# Replacements in a nanobody against a Eubacteriales RNA-binding protein

Target, an RNA-binding protein from Eubacteriales: MKHEFYLKTDFIKLGQLLKAAGITDSGALAKEWIRQGSVTVGGQEETRPGRKIYPGDIIFVDGQEMEEIYVFKGTETEVFSEL

Starting nanobody, numbered sequentially along the chain: QVKLQESGGGLVQPGESLTLSCAVSVRDFIAYRIGWYRQAPGKQREMVASINGGGRTRYLDSVKGRFTVSRDNTKNTVKLQMNSLKPEDTAIYYCNALTLVPGGYVFYWGQGTQVTVSS

Predicted structure:
């Protein structure tokens, strides 16, 4: 499953990203997946839930399903008018 | 976990109609704007139609009057009625969901369904 996350802050921590992007509703499960090595950032295993994620980063999660998060800079003001 | 499943694609002749459906597995469906996008070979993906939780719609100019998007908030579905189809409408059609989240906003994409209008 492909997700496109548009970041409106400078960064987001990896654990917060997995929850915010809807990979899981559980912050504890997100941290568990990260600590177990089920998550890569830029193709490299990351075990720290506090890893800062920036625009341009690509995250793979081998959780319940294989999921991808592509992180972009959020600069489109039109999003609010579409919601 | 957000999941989108498109259906209803197929092969039709010019002038015929198809209805695409998108099933959206989410808790708070009304918080999502749902869009239909299409991508033909060699072209960029383009928005075709969208509908927000309040029912406000937008359309690509070339499909206005032919395509109608609607949503059923009790079934968590969005449909795209495509009338008077032309060969130029041939593409993979993707369902897409947009919502605000902590730290930004997210687009979730379906896998797509093929629509082919024979010349």
């Amino acid at each position: 499953m492909k997700h496109e996350f548009y970041l409106k802050t400078d960064f987001i921590k990896l654990g917060q990203l997995l929850k915010a992007a809807g990979i899981t509703d559980s912050g504890a499960l997100a941290k568990e997946w990260i600590r177990q090595g089920s998550v890569t950032v830029g193709g490299q295993e990351e075990t720290r839930p506090g890893r800062k994620i920036y625009p341009g980063d690509i995250i793979f999660v081998d959780g319940q399903e294989m999921e991808e998060i592509y992180v972009f800079k959020g600069t489109e003001t039109e999003v609010f008018s579409e919601l | 976990q957000v999941k989108l499943q498109e259906s209803g694609g197929g092969l039709v002749q010019p002038g015929e109609s198809l209805t695409l459906s998108c099933a959206v597995s989410v808790r708070d469906f009304i918080a999502y704007r749902i869009g239909w996008y299409r991508q033909a070979p060699g072209k960029q993906r383009e928005m075709v139609a969208s509908i927000n939780g309040g029912g406000r719609t937008r359309y690509l100019d070339s499909v206005k009057g032919r395509f109608t998007v609607s949503r059923d908030n009790t079934k968590n579905t969005v449909k795209l009625q495509m009338n008077s189809l032309k060969p130029e409408d041939t593409a993979i059609y993707y369902c897409n969901a947009l919502t605000l989240v902590p730290g930004g906003y997210v687009f979730y994409w379906g896998q797509g369904t093929q629509v082919t209008v024979s010349s």

All structures and outcomes here were computed, and none was measured in a laboratory.

## Round 1: R33N

In the starting design, which served as the reference, the nanobody's CDR1 residue Arg33 lay against target Glu82 and formed a salt bridge with it. Computed binding went down sharply with asparagine. The variant could not be placed reliably on the target, plausibly because a short, neutral side chain cannot reproduce that charge pairing.

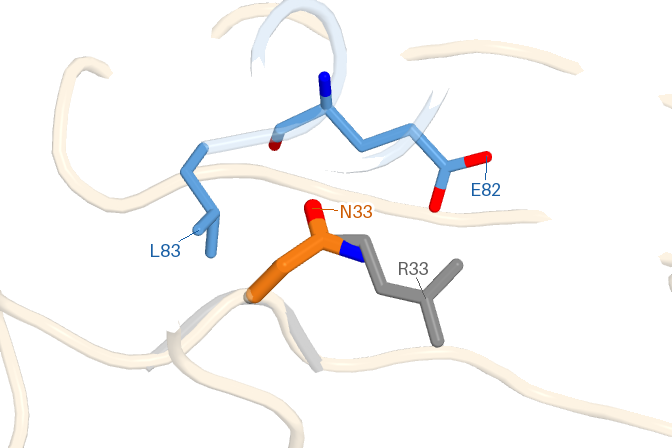
R33N overlaid on the reference pose near target Glu82 and Leu83, with the old side chain gray, the new one orange and target residues blue. Throughout, dashed lines are the polar contacts of just the one model drawn; only those that persist from model to model count as bonds in the text.

## Round 2: R27K

Arg27, also in CDR1, formed a salt bridge with target Asp25. Lysine was predicted to diminish binding greatly, and the binding mode became uncertain. Arginine's longer reach and broader charged group may have mattered, but the contacts do not explain so large a loss when the charge was preserved.

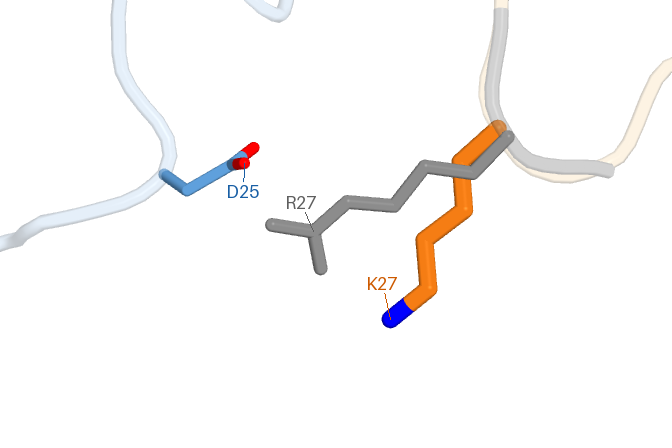
R27K overlaid on the reference pose beside target Asp25.

## Round 3: G104A and Y108R

In CDR3, Gly104 only grazed target Phe5, Tyr6 and Lys8. Tyr108 rested on target His3 and Ala21 and hydrogen-bonded to the Ala21 backbone. With both replaced, computed binding fell a long way, and no dependable arrangement emerged. Lost aromatic packing or lost glycine flexibility could have been responsible.

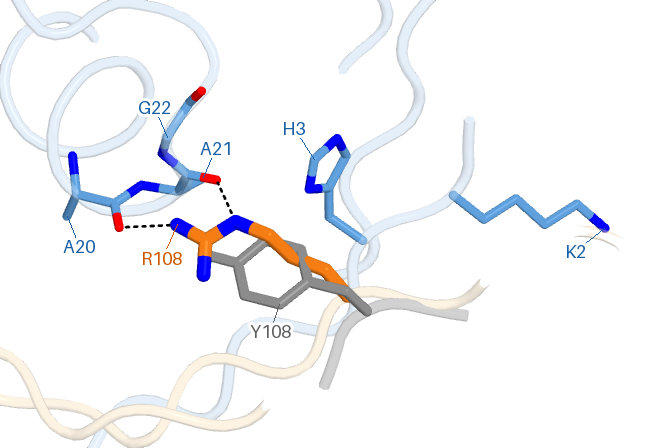
Y108R with target His3, Ala20, Ala21 and Gly22.

## Round 4: R58K and Y105D

Arg58 in CDR2 made marginal contact with target Ser81 and Glu82. Tyr105 in CDR3 shared a backbone hydrogen bond with target Tyr6 and packed against Tyr6, Lys8, Gly74 and Val79. The pair was predicted to diminish binding severely. The complex was poorly defined, and Tyr105 was the likelier cause because it had more contacts to lose.

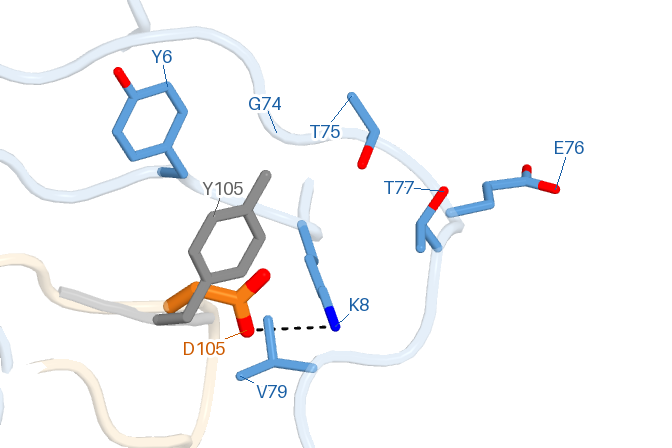
Y105D among target Tyr6, Lys8, Gly74 and Val79.

## Round 5: G104S and V106L

This round replaced the lightly engaged Gly104 along with CDR3's Val106, which leaned on target Phe5. Computed binding dropped steeply, leaving no trustworthy model of the complex. Serine restricts the backbone more than glycine does, and leucine lacks valine's strand-favoring branch at the beta carbon. Either could have disturbed the loop.

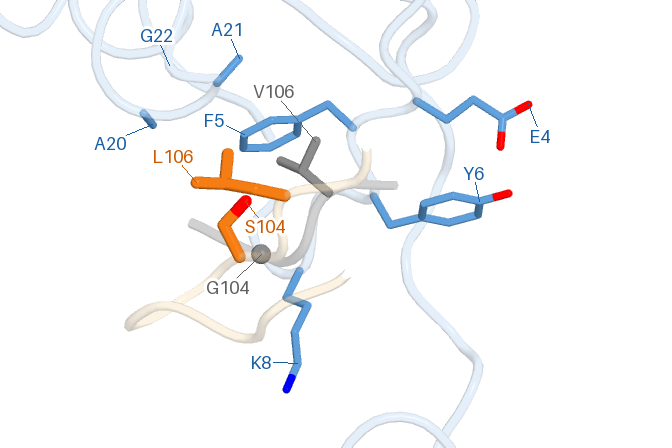
V106L and G104S overlaid on the reference pose near target Phe5, Tyr6 and Lys8.

## Round 6: Y105D

Here the nanobody's Tyr105, which bridged target Tyr6, Lys8, Gly74 and Val79, was replaced alone. Computed binding went far down, again without a settled pose, so Y105D was enough to account for round 4. Aspartate probably left the ring's space unfilled while putting a negative charge beside nonpolar surface.

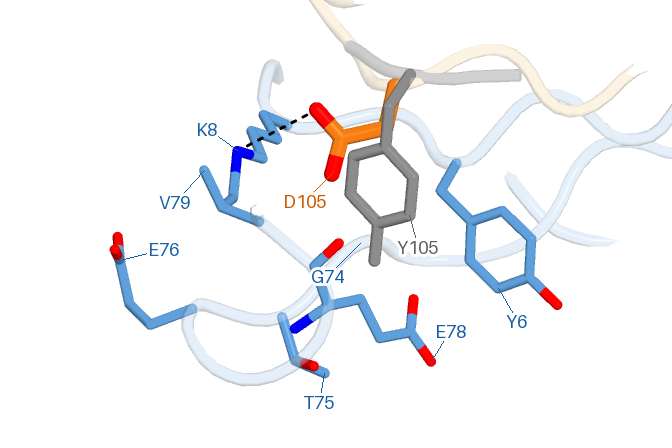
Y105D with target Tyr6, Lys8, Gly74, Glu78 and Val79.

## Round 7: F107R

Phe107 in CDR3 formed a backbone hydrogen bond with target Glu4 and packed against target Tyr6. Arginine was predicted to diminish binding. It kept the backbone bond, lay against Glu4 and gained salt bridges to target Glu78 and Glu82. However, its packing with Tyr6 was gone, as was the contact between nanobody Val106 and target Phe5. Exposed charge pairs, which compete with water, apparently could not make up for those losses.

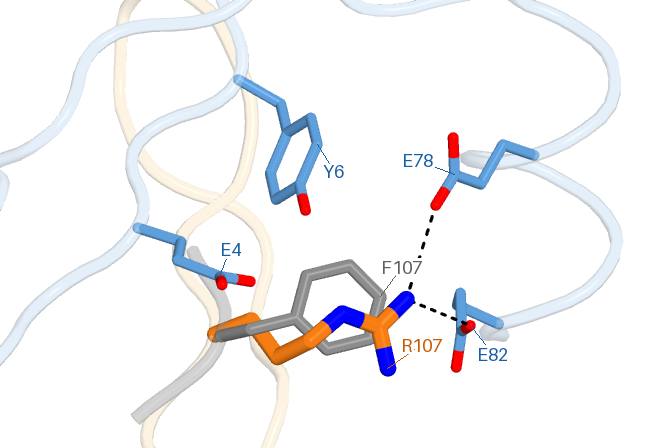
F107R with target Glu4, Tyr6, Glu78 and Glu82.

## Round 8: R33Y and G104N

The nanobody's Arg33, partner of target Glu82, was replaced together with Gly104, which skimmed target Phe5, Tyr6 and Lys8. The result was a large fall in computed binding and an unresolved pose. Tyrosine cannot form a salt bridge, which fits round 1, although asparagine at 104 may also have contributed.

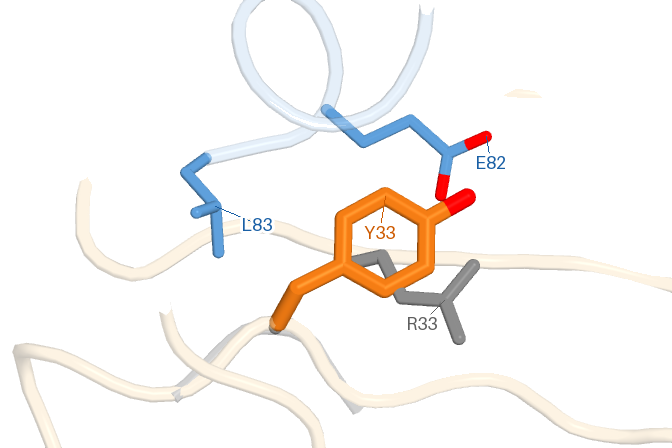
R33Y overlaid on the reference pose beside target Glu82 and Leu83.

## Round 9: V106N

The nanobody's Val106 made a nonpolar contact with target Phe5. Asparagine was predicted to diminish binding heavily, and its contacts could not be assigned with confidence. An amide needs hydrogen-bond partners when it leaves water, and this hydrophobic spot probably offered too few.

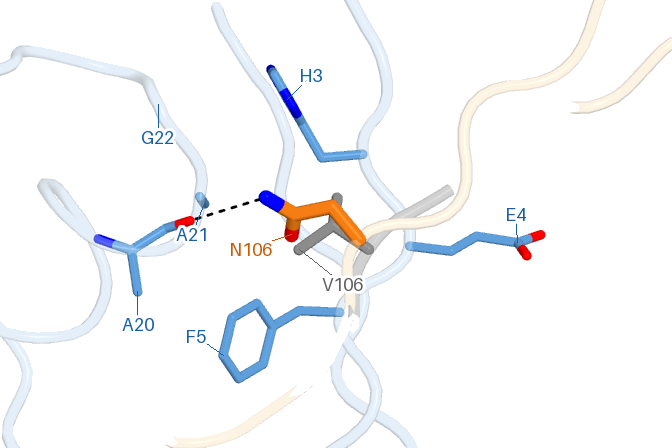
V106N near target His3, Phe5 and Ala21.

## Round 10: V101A and G103Y

In CDR3, Val101 touched target Phe5 and Ala20, while Gly103 made a backbone hydrogen bond with target Lys8. Computed binding went up, and the double variant became the reference.

Ala101 still reached Phe5 but lost Ala20. Tyr103 retained the backbone bond, packed against target Ile12 and Gln16, and hydrogen-bonded to Gln16. The ring seemed to cover surface that glycine had left unused, though this round could not separate the two replacements.

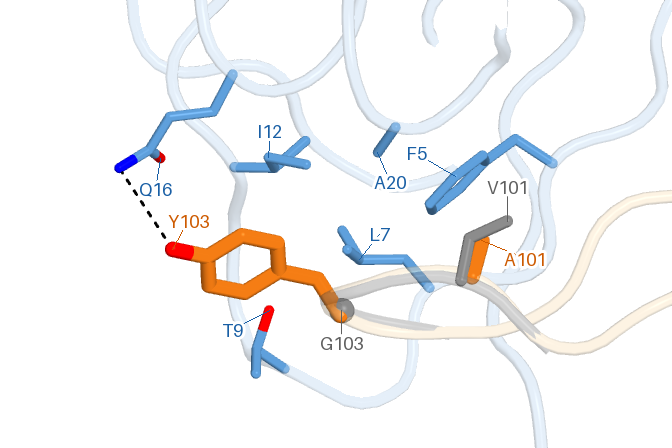
G103Y and V101A with target Phe5, Ile12, Gln16 and Ala20.

## Round 11: V106I

The nanobody's Val106, still resting on target Phe5, was next replaced with isoleucine. This was predicted to boost binding, and Ile106 joined Ala101 and Tyr103 in the reference. It kept Phe5 and also reached target His3 and Ala21. The extra carbon probably filled more of the site while preserving valine's nonpolar character and beta branch.

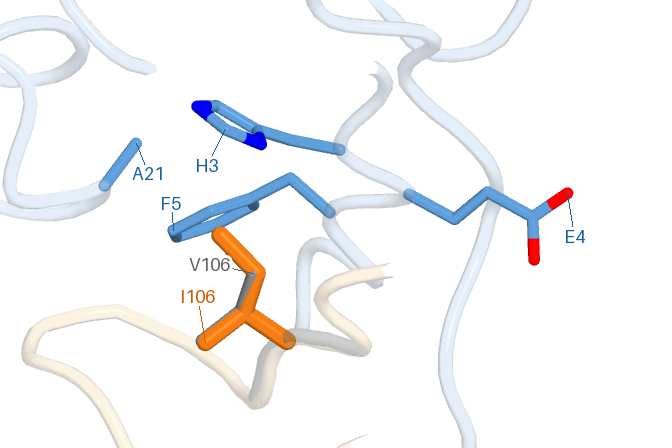
V106I with target His3, Phe5 and Ala21.

## Round 12: L98A

Leu98 in CDR3 sat against Val79, Glu82 and Leu83 at the target's C-terminal end. With alanine, computed binding went down.

Ala98 hardly reached Val79 and Leu83. Nanobody Asn52 lost its hydrogen bond to the Leu83 backbone, and Tyr105 lost contact with target Lys8 and Gly74. Nanobody Arg33 gained contact with Val79, and Arg58 formed a salt bridge with target Glu78, but these gains apparently did not compensate for leucine's missing bulk.

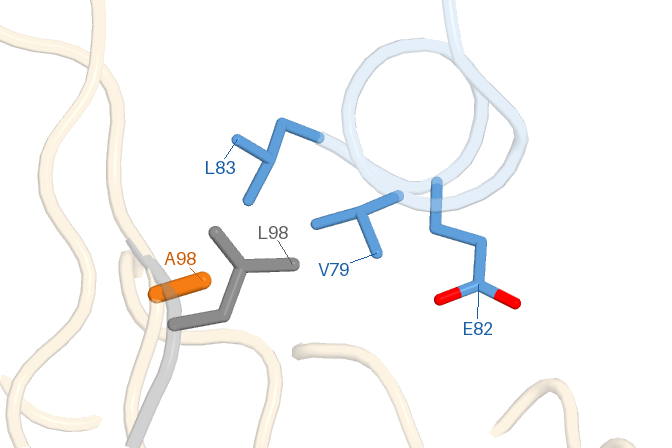
L98A with target Val79, Glu82 and Leu83.

## Round 13: Y105L

In this reference, nanobody Tyr105 had its backbone bond to target Tyr6 and packed against Tyr6, Lys8, Gly74 and Val79. It also hydrogen-bonded to target Glu78 and the Thr75 backbone. Leucine was predicted to diminish binding drastically, and no reliable complex emerged. Hydrophobicity alone seemed insufficient, since leucine has neither the flat ring nor the hydroxyl.

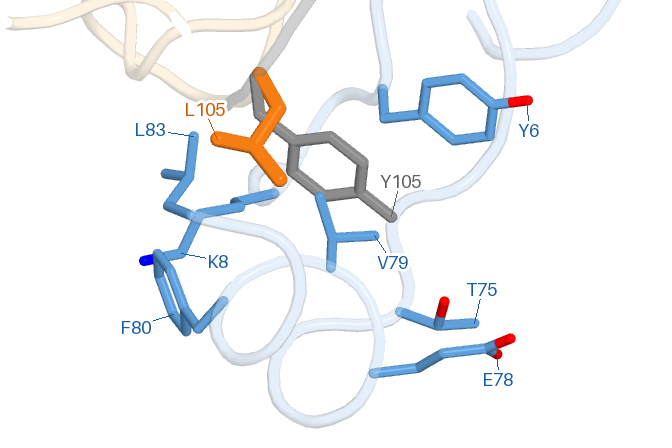
Y105L with target Tyr6, Lys8, Thr75, Glu78 and Val79.

## Round 14: A101V

The nanobody's Ala101, in contact with target Phe5, was returned to valine. Computed binding rose, making this the new reference, with Tyr103 and Ile106 retained.

Val101 likewise packed on Phe5, and nanobody Tyr108 gained a contact with target Met1. Valine may have fitted more snugly and steadied the loop. Its advantage here suggested that G103Y had supplied the gain in round 10.

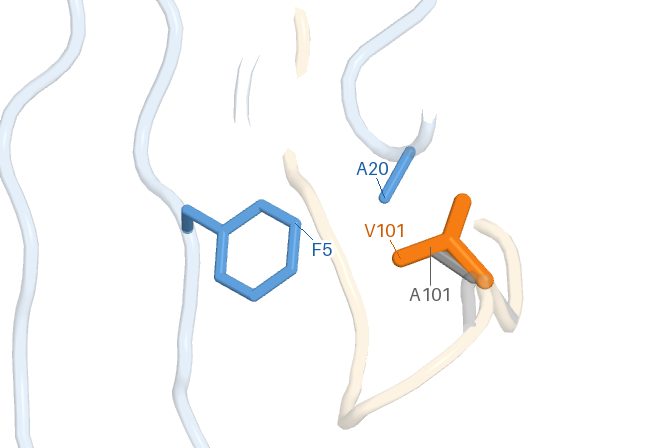
A101V beside target Phe5 and Ala20.

## Round 15: V101L

The restored Val101, lying against target Phe5, was enlarged to leucine. Computed binding declined. Leu101 touched both Phe5 and target Ala20, but nanobody Pro102 lost Ala20 and Tyr108 lost target Met1. The longer side chain probably displaced its neighbors, so valine appeared to be the best size of the three tried.

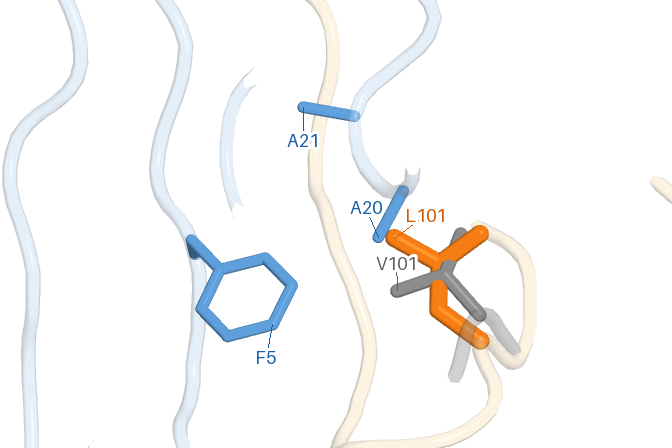
V101L with target Phe5, Ala20 and Ala21.

## Round 16: Y103A and Y105L

Nanobody Tyr103 engaged target Lys8, Ile12 and Gln16, and Tyr105 engaged target Tyr6, Gly74, Thr75 and Val79. Replacing both sent computed binding far down and left the pose undetermined. Y105L had already caused a large predicted loss alone, so the cost of Y103A could not be judged.

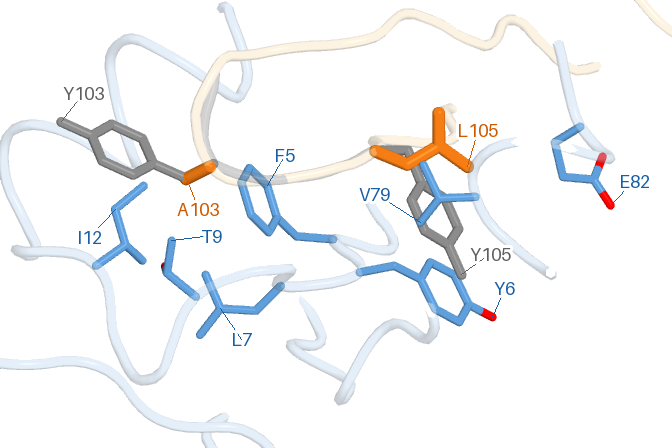
Y105L and Y103A with target Tyr6, Ile12 and Val79.

## Round 17: L98E

The nanobody's Leu98 was nestled against target Val79 and Leu83. Glutamate was predicted to diminish binding substantially.

Glu98 hydrogen-bonded to target Thr77 and still touched Val79, but lost Leu83. Nanobody Asn52 also lost its hold on Leu83, and framework Trp109 lost a backbone bond to target Lys2. A carboxylate probably suited this nonpolar patch poorly, especially with target Glu78 and Glu82 nearby.

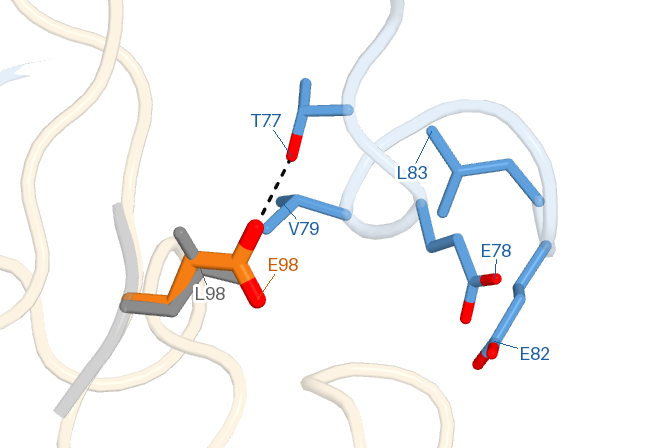
L98E with target Thr77, Val79, Glu82 and Leu83.

## The resulting design

The best design was the reference from round 14, which differed from the start only by G103Y and V106I. Its computed binding was far higher than the starting design's, and its interface was modelled with confidence.

Its sequence: QVKLQESGGGLVQPGESLTLSCAVSVRDFIAYRIGWYRQAPGKQREMVASINGGGRTRYLDSVKGRFTVSRDNTKNTVKLQMNSLKPEDTAIYYCNALTLVPYGYIFYWGQGTQVTVSS

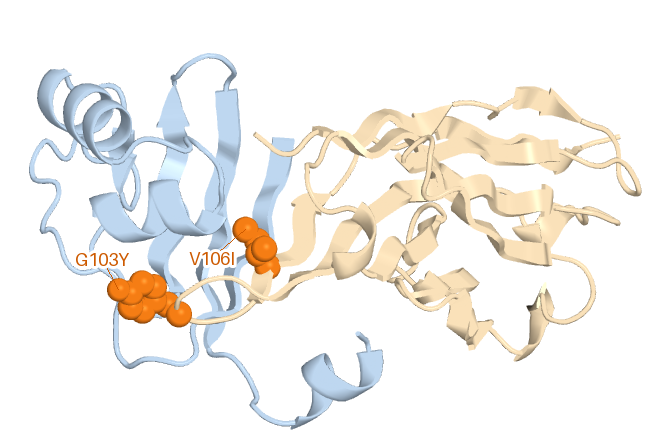
The final complex, with the target pale blue, the nanobody pale orange and the side chains that differ from the start as orange spheres.

## What the predictions favor against this target

The predictions favored a CDR3 running along the target's N-terminal strand. Nanobody residues 103, 105, 107 and framework 109 made backbone hydrogen bonds to target Lys8, Tyr6, Glu4 and Lys2, respectively.

Along that stretch, aromatic side chains were preferred: tyrosine at 103 for target Ile12 and Gln16, tyrosine at 105 for Tyr6, Gly74 and Val79, and phenylalanine at 107 for Tyr6. Around target Phe5, beta-branched hydrophobic residues did best, with valine at 101 and isoleucine at 106.

The target's C-terminal end favored leucine at nanobody position 98 against Val79 and Leu83, and arginine at 33 opposite Glu82. Arginine also outperformed lysine at 27, although its salt bridge to target Asp25 was absent from the final model. Gly104 and Tyr108 were replaced only in pairs that did badly, so keeping them is a precaution.

The predictions argued against charged or polar replacements at 98, 105, 106 and 107, against shrinking Leu98 or removing the Tyr105 ring, and against overfilling 101. They favored extending nonpolar contact while leaving the backbone pairing and neighboring contacts intact.